The target is a peptidylprolyl isomerase from Maribacter, shown here as a sequence that may be a single domain of the protein. Its binding site is a helical surface that mixes hydrophobic side chains with charged ones, many of them lysines.

Target sequence: MKQLILLFGLLLTVQVSTANVTFQDGDGVIKAKAKELTKKYKAELGLDEAQTAKFETIVANYMMKKSKAKGANISDGDKAVMIKQLSIQESEDIEDVLSKSQYKKYLKAKMKLQP

Starting design, a 94-residue minibinder: SQEMKRIMAAVVYNGLLDFVMRKVAENPDDSDDANAVLMHEVEKEIVKNLIRAKANPAAALEEAQEEEQEEPAQPRARRIMHRAKALISELFPQ

Co-folded model of the target and the binder:
């Protein structure tokens, strides 16, 4: 009787672990994309470790905001404007993390890395 | 509608040539880095004008009718205005 309960408990533990993996989708994808994009900018701009961490946080936050804007129940034109405004705000936040020289390079690299 | 497109285009374009000419005069450097900075400033001006126009379309239309648009003679300004027009087309989808 107790051995049968232990077997069902083991199955439930496996099921819970699988369910946890299933619940991580949205934010995990954005964080992975933000990390990949930040890696490209680190190479282009020569970011140090502190700059890289701050840059990645900013990029991830704005990817989430842009994702929410894309899902809004508004016209495609209004979505495009909101997304462009978020991209401008992102650049202003990044300016505070970078040197003046790095920021100019960022604006140039943005044309190819975030068209 | 066609009239809405004219209003949005006119409003966004309103004063943009003068803005670009002022920015070019402030920094005459025609490097790729300088033009990326200039285009960033142009993008901010476009979005500002578009948001303003959406808030008060009648006032924006009046302002747009006050300005006559010419192609700039200066090559750098012409290139920036060409890219600005492309951005306006992206922000005003069919």
């Amino acid at each position: 009787m107790k051995q049968l309960i232990l077997l069902f408990g083991l199955l439930l533990t496996v099921q819970v672990s699988t369910a946890n993996v299933t619940f991580q989708d949205g934010d995990g994808v954005i964080k992975a994309k933000a990390k990949e994009l930040t890696k490209k900018y680190k190479a282009e701009l020569g970011l140090d470790e502190a700059q890289t961490a701050k840059f990645e946080t900013i990029v991830a936050n704005y990817m989430m905001k842009k994702s929410k804007a894309k899902g809004a129940n508004i016209s495609d034109g209004d979505k495009a404007v909101m997304i462009k405004q978020l991209s401008i705000q992102e650049s202003e936040d990044i300016e505070d993390v970078l040197s003046k020289s790095q920021y100019k390079k960022y604006l140039k690299a943005k044309m190819k890395l975030q068209p | 509608s066609q009239e809405m497109k004219r209003i949005m285009a006119a409003v966004v374009y309103n004063g943009l040539l003068d803005f670009v000419m002022r920015k070019v005069a402030e920094n005459p450097d025609d490097s790729d880095d300088a033009n990326a900075v200039l285009m960033h400033e142009v993008e901010k001006e476009i979005v500002k004008n578009l948001i303003r126009a959406k808030a008060n379309p009648a006032a924006a239309l009046e302002e747009a009718q006050e300005e006559e648009q010419e192609e700039p003679a200066q090559p750098r300004a012409r290139r920036i205005m060409h890219r600005a027009k492309a951005l306006i087309s992206e922000l005003f989808p069919q």

The structures and outcomes described here are all computed, and none has been measured. Every mutation is made in the binder, and each mutant is built on and compared with the current lead, the best design up to that point.

## Leu91Glu

Leu91, in binder helix 4, rests against target Ala80 and Val81. With Leu91Glu, predicted affinity is about the same. The glutamate forms a salt bridge with target Lys84, while binder Phe92 takes over the hydrophobic contacts, which may offset the loss of leucine. The starting design remains the current lead.

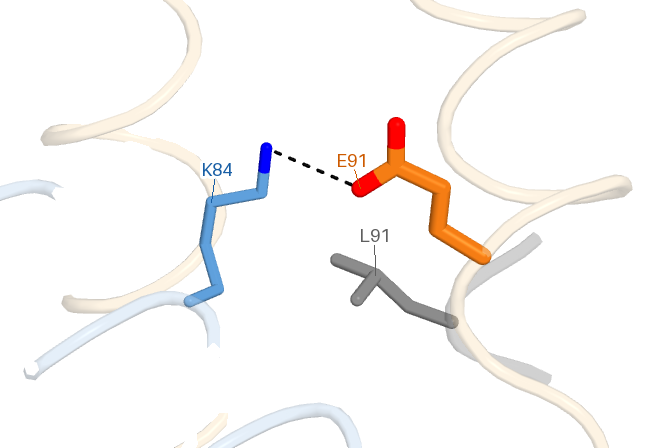
Leu91Glu beside target Lys84, with the old binder laid onto the new pose, the old side chain gray, the new one orange and the target blue. The close-ups each come from a single predicted structure, whose polar contacts are dashed; the text follows the consensus of the predictions, so the two can differ.

## His40Leu

His40, in binder helix 2, hydrogen-bonds to target Tyr103 and touches target Leu107. The His40Leu mutant scores level with the current lead and is not kept. Leucine retains only the contact with target Leu107, so the hydrogen bond appears dispensable, although several other contacts also shift.

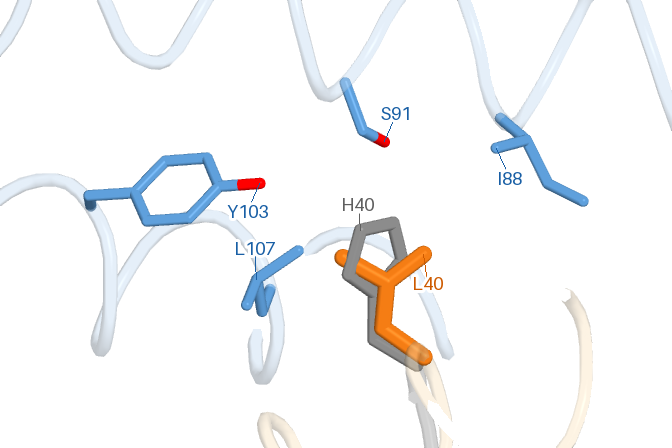
His40Leu among target Ile88, Ser91, Tyr103 and Leu107.

## Glu43Phe

Glu43Phe replaces a helix 2 glutamate that forms a salt bridge with target Lys84. The mutation is computed to be unfavorable. The ring lies against target Lys84 and Ile88, and binder Glu90 pairs with the lysine instead, but these contacts apparently cannot replace the original charge pair.

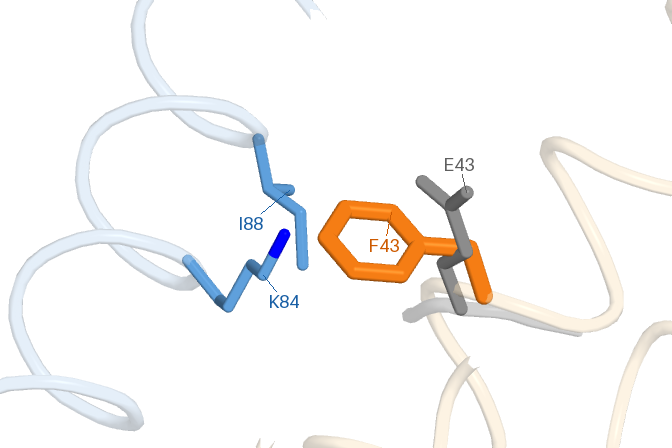
Glu43Phe with target Lys84 and Ile88.

## His40Phe

His40Phe puts a nonpolar ring where histidine meets target Tyr103 and Leu107. This mutant is predicted to bind better and becomes the current lead. Phenylalanine gives up the hydrogen bond but reaches target Ile88, Ser91 and Leu107, probably filling this largely hydrophobic patch better than histidine or leucine. Binder Lys44 also gains a salt bridge to target Glu92, though the same bridge forms in His40Leu without a net benefit.

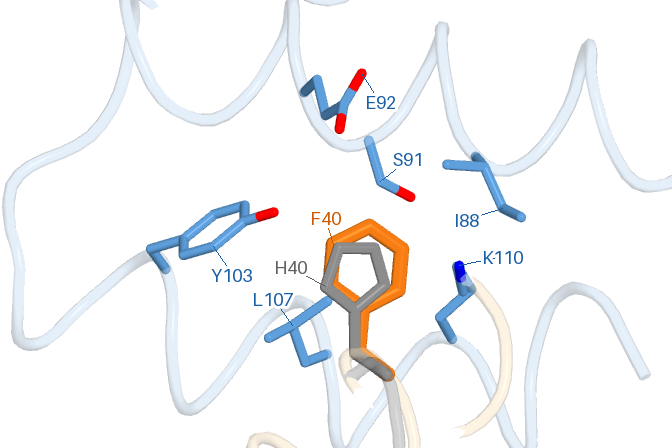
His40Phe overlaid near target Ile88, Ser91, Tyr103 and Leu107.

## Lys44Arg

Lys44, in helix 2, lies along target Ile88 and pairs with target Glu92. Lys44Arg is computed to be neutral, and lysine stays. Arginine makes the same contacts, as expected of another long, positive side chain.

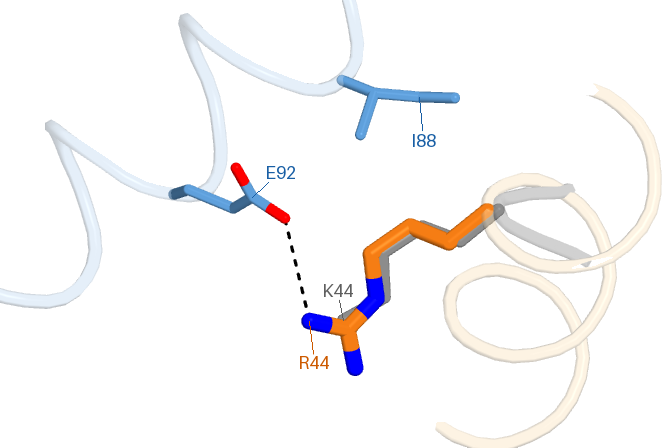
Lys44Arg with target Ile88 and Glu92.

## Phe40Trp + Leu87Gln

Phe40Trp enlarges the ring that touches target Ile88, Ser91 and Leu107, while Leu87Gln alters a helix 4 residue that only grazes target Lys84. Predicted affinity is lower. Tryptophan adds a contact with target Glu92, but binder Lys44 loses its bridge to that residue, and binder Leu50 slips from target Val81. The larger ring may crowd the site, although its effect cannot be separated from that of Leu87Gln.

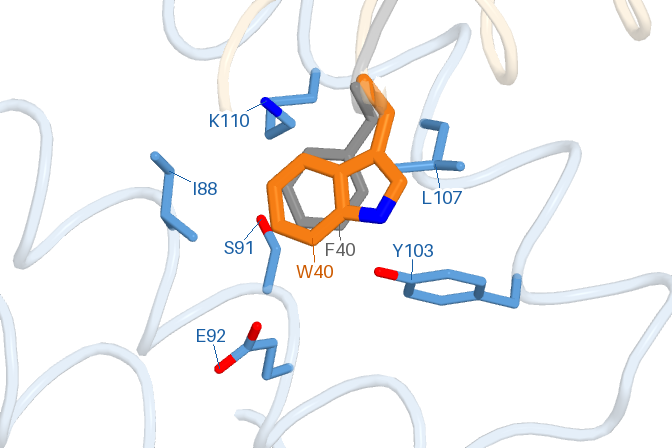
Phe40Trp among target Ile88, Ser91, Glu92 and Leu107.

## Asp33Glu + Ala64Gly

Asp33Glu lengthens a helix 2 residue that forms a salt bridge with target Lys108, and Ala64Gly changes a loop residue with no lasting target contact. The pair scores above the current lead, and both are carried forward. Glu33 lies against target Lys104 and Lys108, without the former bridge. Its longer reach may suit these lysines, but the loop mutation could also contribute.

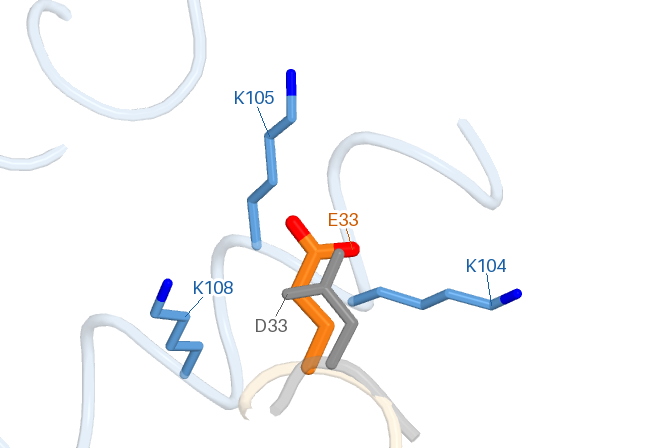
Asp33Glu beside target Lys104, Lys105 and Lys108.

## Leu61Glu + Pro75Lys

Leu61Glu in helix 3 and Pro75Lys in helix 4 add charges at positions that do not steadily touch the target. The mutant is predicted to bind far worse. Neither new residue engages the target, and the small shifts elsewhere do not explain the result. A disturbance of the binder's own fold is one possibility.

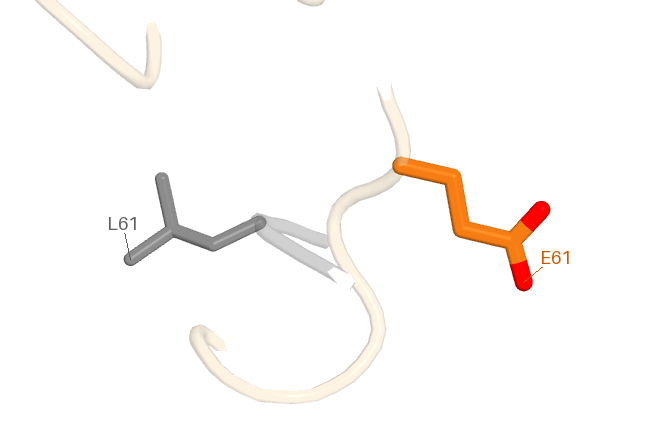
Leu61Glu in overlay, with no target residue near enough to draw.

## Asp32Gln

Asp32Gln removes the charge from a helix 2 residue resting on target Lys108. Predicted affinity is essentially unchanged, so aspartate is retained. Glutamine keeps the contact and adds a hydrogen bond to the lysine, suggesting that a neutral polar group serves equally well here.

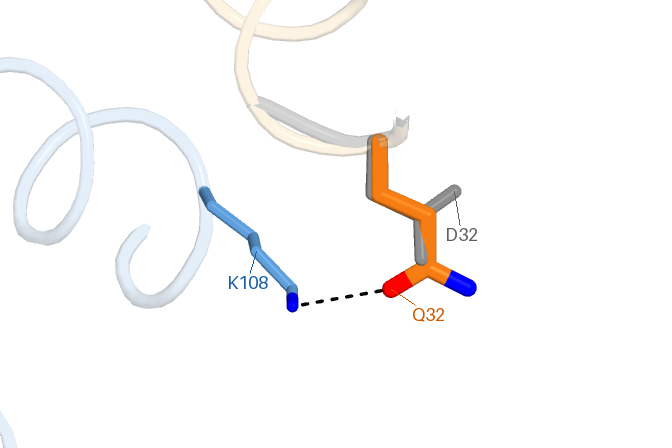
Asp32Gln overlaid beside target Lys108.

## Pro93Asn

Pro93, in the binder's terminal loop, touches target Gly77. Pro93Asn scores about even with the current lead and is set aside. Asparagine makes no lasting contact, but binder Gln94 now meets target Asp76 and binder Leu87 meets target Lys84, perhaps in compensation.

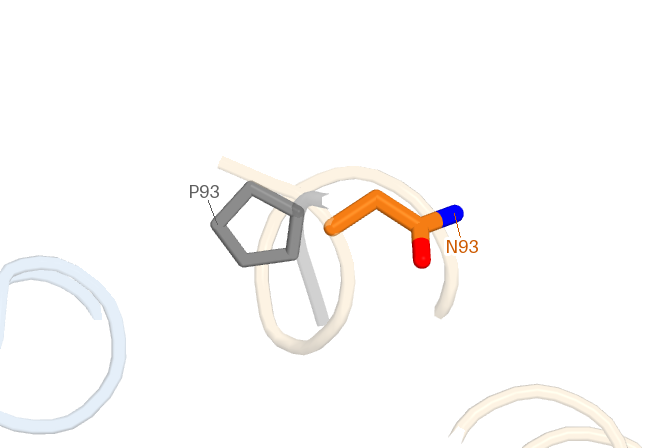
Pro93Asn in overlay, with no target residue within drawing range.

## Val47Trp

Val47Trp enlarges a helix 2 residue nestled among target Lys84, Gln85 and Ile88. It scores below the current lead. Tryptophan keeps the latter two contacts but loses the lysine, which suggests that this spot suits a compact side chain.

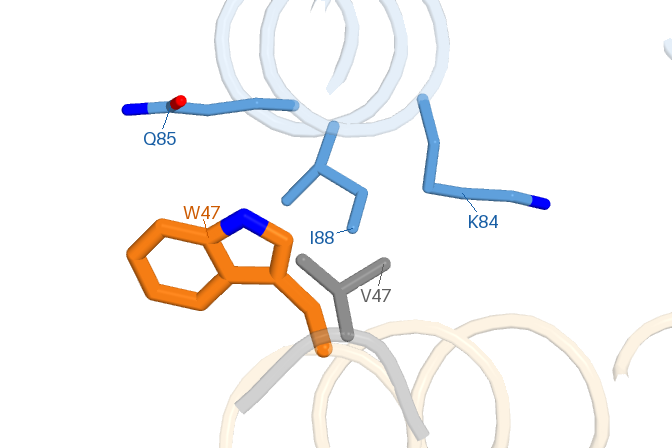
Val47Trp with target Lys84, Gln85 and Ile88.

## Ala36Met + Phe40Met

Ala36, in helix 2, sits against target Leu107, Lys108 and Met111, one turn from the binder's Phe40 ring on target Ile88, Ser91 and Leu107. Ala36Met + Phe40Met is computed to be strongly unfavorable. Met36 keeps its partners, but Met40 misses target Leu107, and binder residues 32, 33 and 37 lose contacts with target lysines. Added bulk at 36, loss of the ring at 40, or both may be responsible.

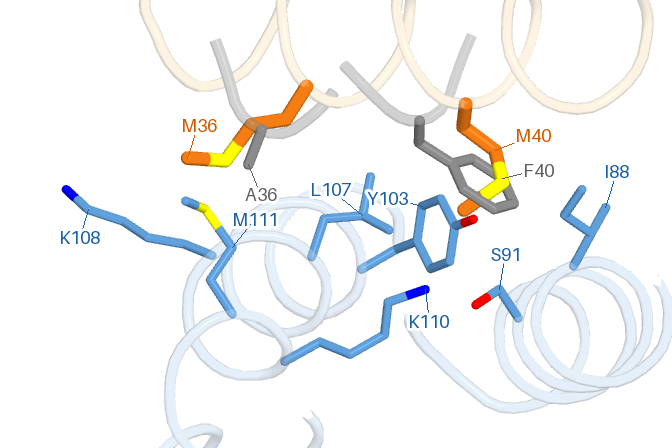
Ala36Met + Phe40Met among target Ile88, Ser91, Leu107, Lys108 and Met111.

## Ala36Arg

Ala36Arg alone replaces the alanine facing target Leu107, Lys108 and Met111. This mutant is predicted to bind worse. Arginine loses target Leu107 and brings a positive charge close to target Lys108. Binder residues 32, 33 and 37 shed the same contacts as in the preceding mutant, suggesting that a long side chain here props the helix away.

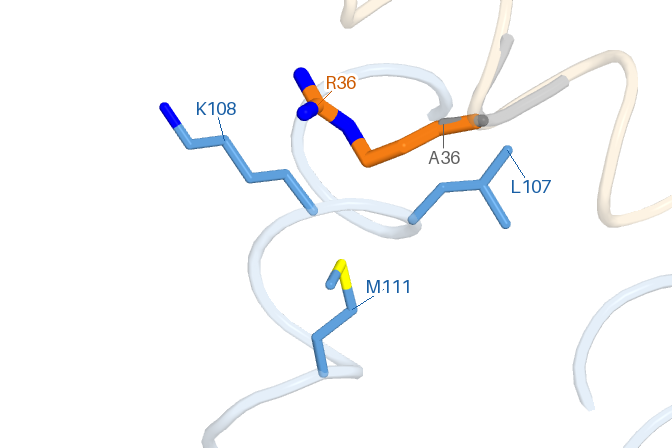
Ala36Arg overlaid near target Leu107, Lys108 and Met111.

## Glu43Met

Glu43Met exchanges the salt-bridge partner of target Lys84 for a flexible, uncharged residue. Predicted affinity is far lower. The binder cannot be placed reliably, so no new contacts can be assigned. Taken with Glu43Phe, the result suggests that negative charge matters more here than hydrophobic surface.

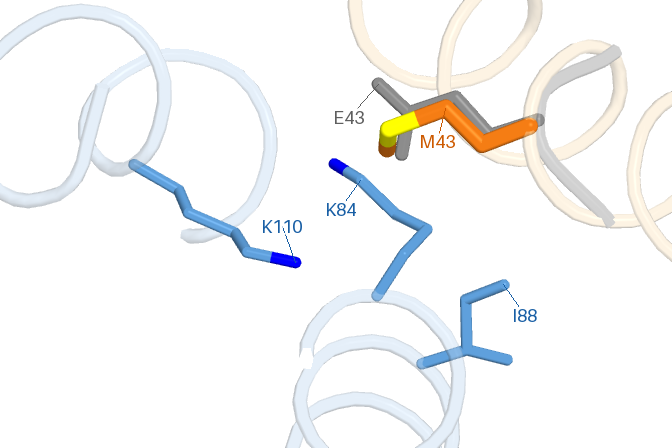
Glu43Met laid onto the earlier pose, with target Lys84, Ile88 and Lys110.

## Glu33Leu

Glu33Leu makes the residue lying against target Lys104 and Lys108 hydrophobic. The mutant scores far below the current lead, and its position on the target is uncertain. Since both aspartate and glutamate support a defined complex, attraction to this lysine cluster is probably important even without a distinct salt bridge.

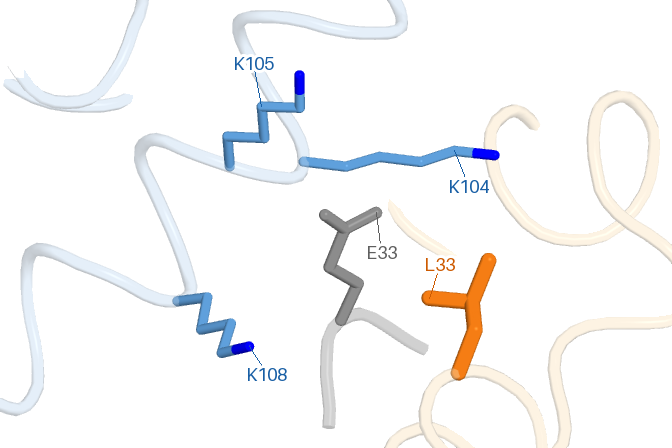
Glu33Leu laid onto the earlier pose, with target Lys104, Lys105 and Lys108.

## Lys44Tyr

Lys44Tyr substitutes an aromatic ring for the lysine that contacts target Ile88 and Glu92. The change is computed to be unfavorable. Tyrosine keeps target Ile88, loses the salt bridge and hydrogen-bonds to the backbone of target Gln3 and Leu4. Meanwhile, binder Glu33 loses target Lys108, and binder Val37 loses target Lys104 and Leu107, which may outweigh the new bonds.

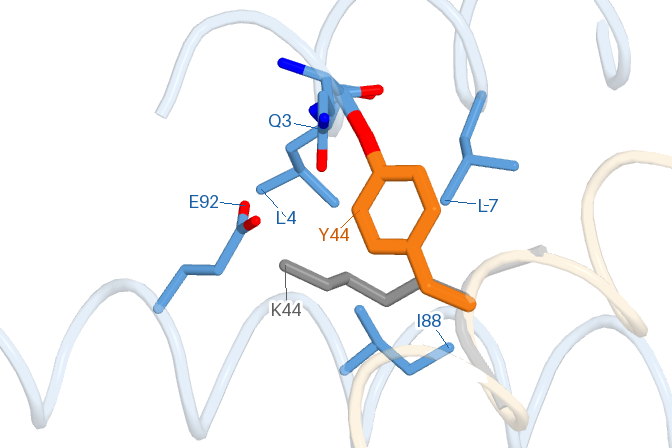
Lys44Tyr overlaid near target Gln3, Leu4, Ile88 and Glu92.

## Leu50Thr

Leu50Thr places a smaller, polar residue at a helix 2 position that only brushes target Val81. Predicted affinity is higher, and this mutant becomes the current lead. Threonine makes just as little contact, but binder Glu43 and Leu87 now press against target Lys84, and binder Pro93 reaches target Asp76. The benefit is probably indirect, perhaps from a change in how the helices settle.

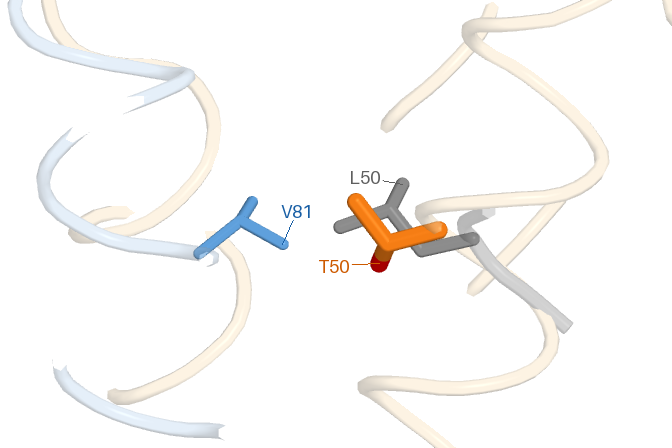
Leu50Thr beside target Val81.

## Lys44Glu

Lys44Glu reverses the charge of the residue that lies along target Ile88 and bridges to target Glu92. It is predicted to bind about equally well and is not adopted. Glutamate still touches target Ile88 despite the nearby like charge. The salt bridge therefore seems to contribute little, and its loss is unlikely to explain Lys44Tyr.

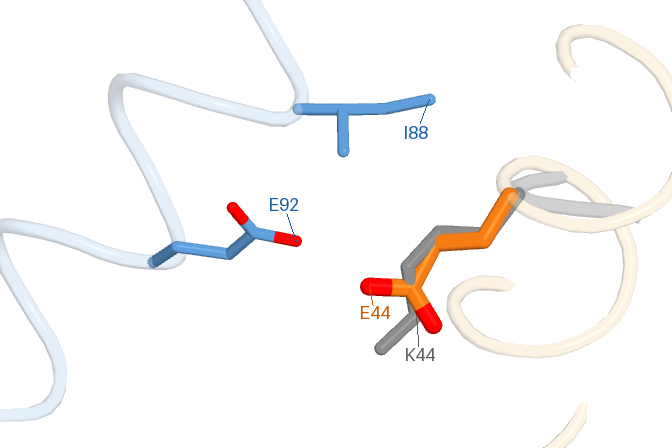
Lys44Glu with target Ile88 and Glu92.

## The final design and what the target wants

The best design carries Asp33Glu + His40Phe + Leu50Thr + Ala64Gly. It is predicted to bind far better than the starting design, with a confidently modelled interface.

Final sequence: SQEMKRIMAAVVYNGLLDFVMRKVAENPDDSDEANAVLMFEVEKEIVKNTIRAKANPAAALEEGQEEEQEEPAQPRARRIMHRAKALISELFPQ

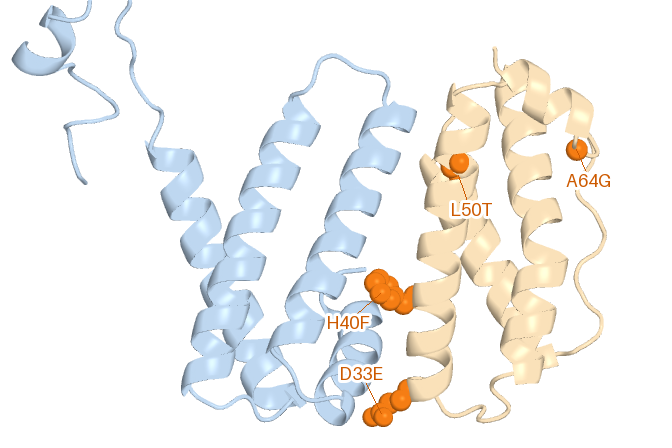
The final complex, with the target pale blue, the binder pale orange and the side chains that differ from the start as orange spheres.

The predictions favor a binder whose helix 2 carries the interface with hydrophobic side chains of well-matched size. Phenylalanine is the best residue tried at position 40, where it spans target Ile88, Ser91 and Leu107. On either side, small residues are preferred: alanine at 36 and valine at 47. Binder Val37, Met39 and Ile51 extend this surface, supported by Arg83, Leu87 and Leu91 from helix 4.

Acidic residues are favored opposite the target's lysines, particularly at binder position 43, facing target Lys84, and position 33, facing target Lys104 and Lys108. Threonine is preferred to leucine at position 50. Position 44 accepts a flexible side chain of either charge, and positions 32, 91 and 93 each tolerate the polar replacement tried.

The predictions argue against hydrophobic residues at 33 or 43, bulk at 36 or 47, and tyrosine at 44. Tryptophan or methionine at 40 and new charges at 61 and 75 also warrant caution, although that evidence comes only from double mutants.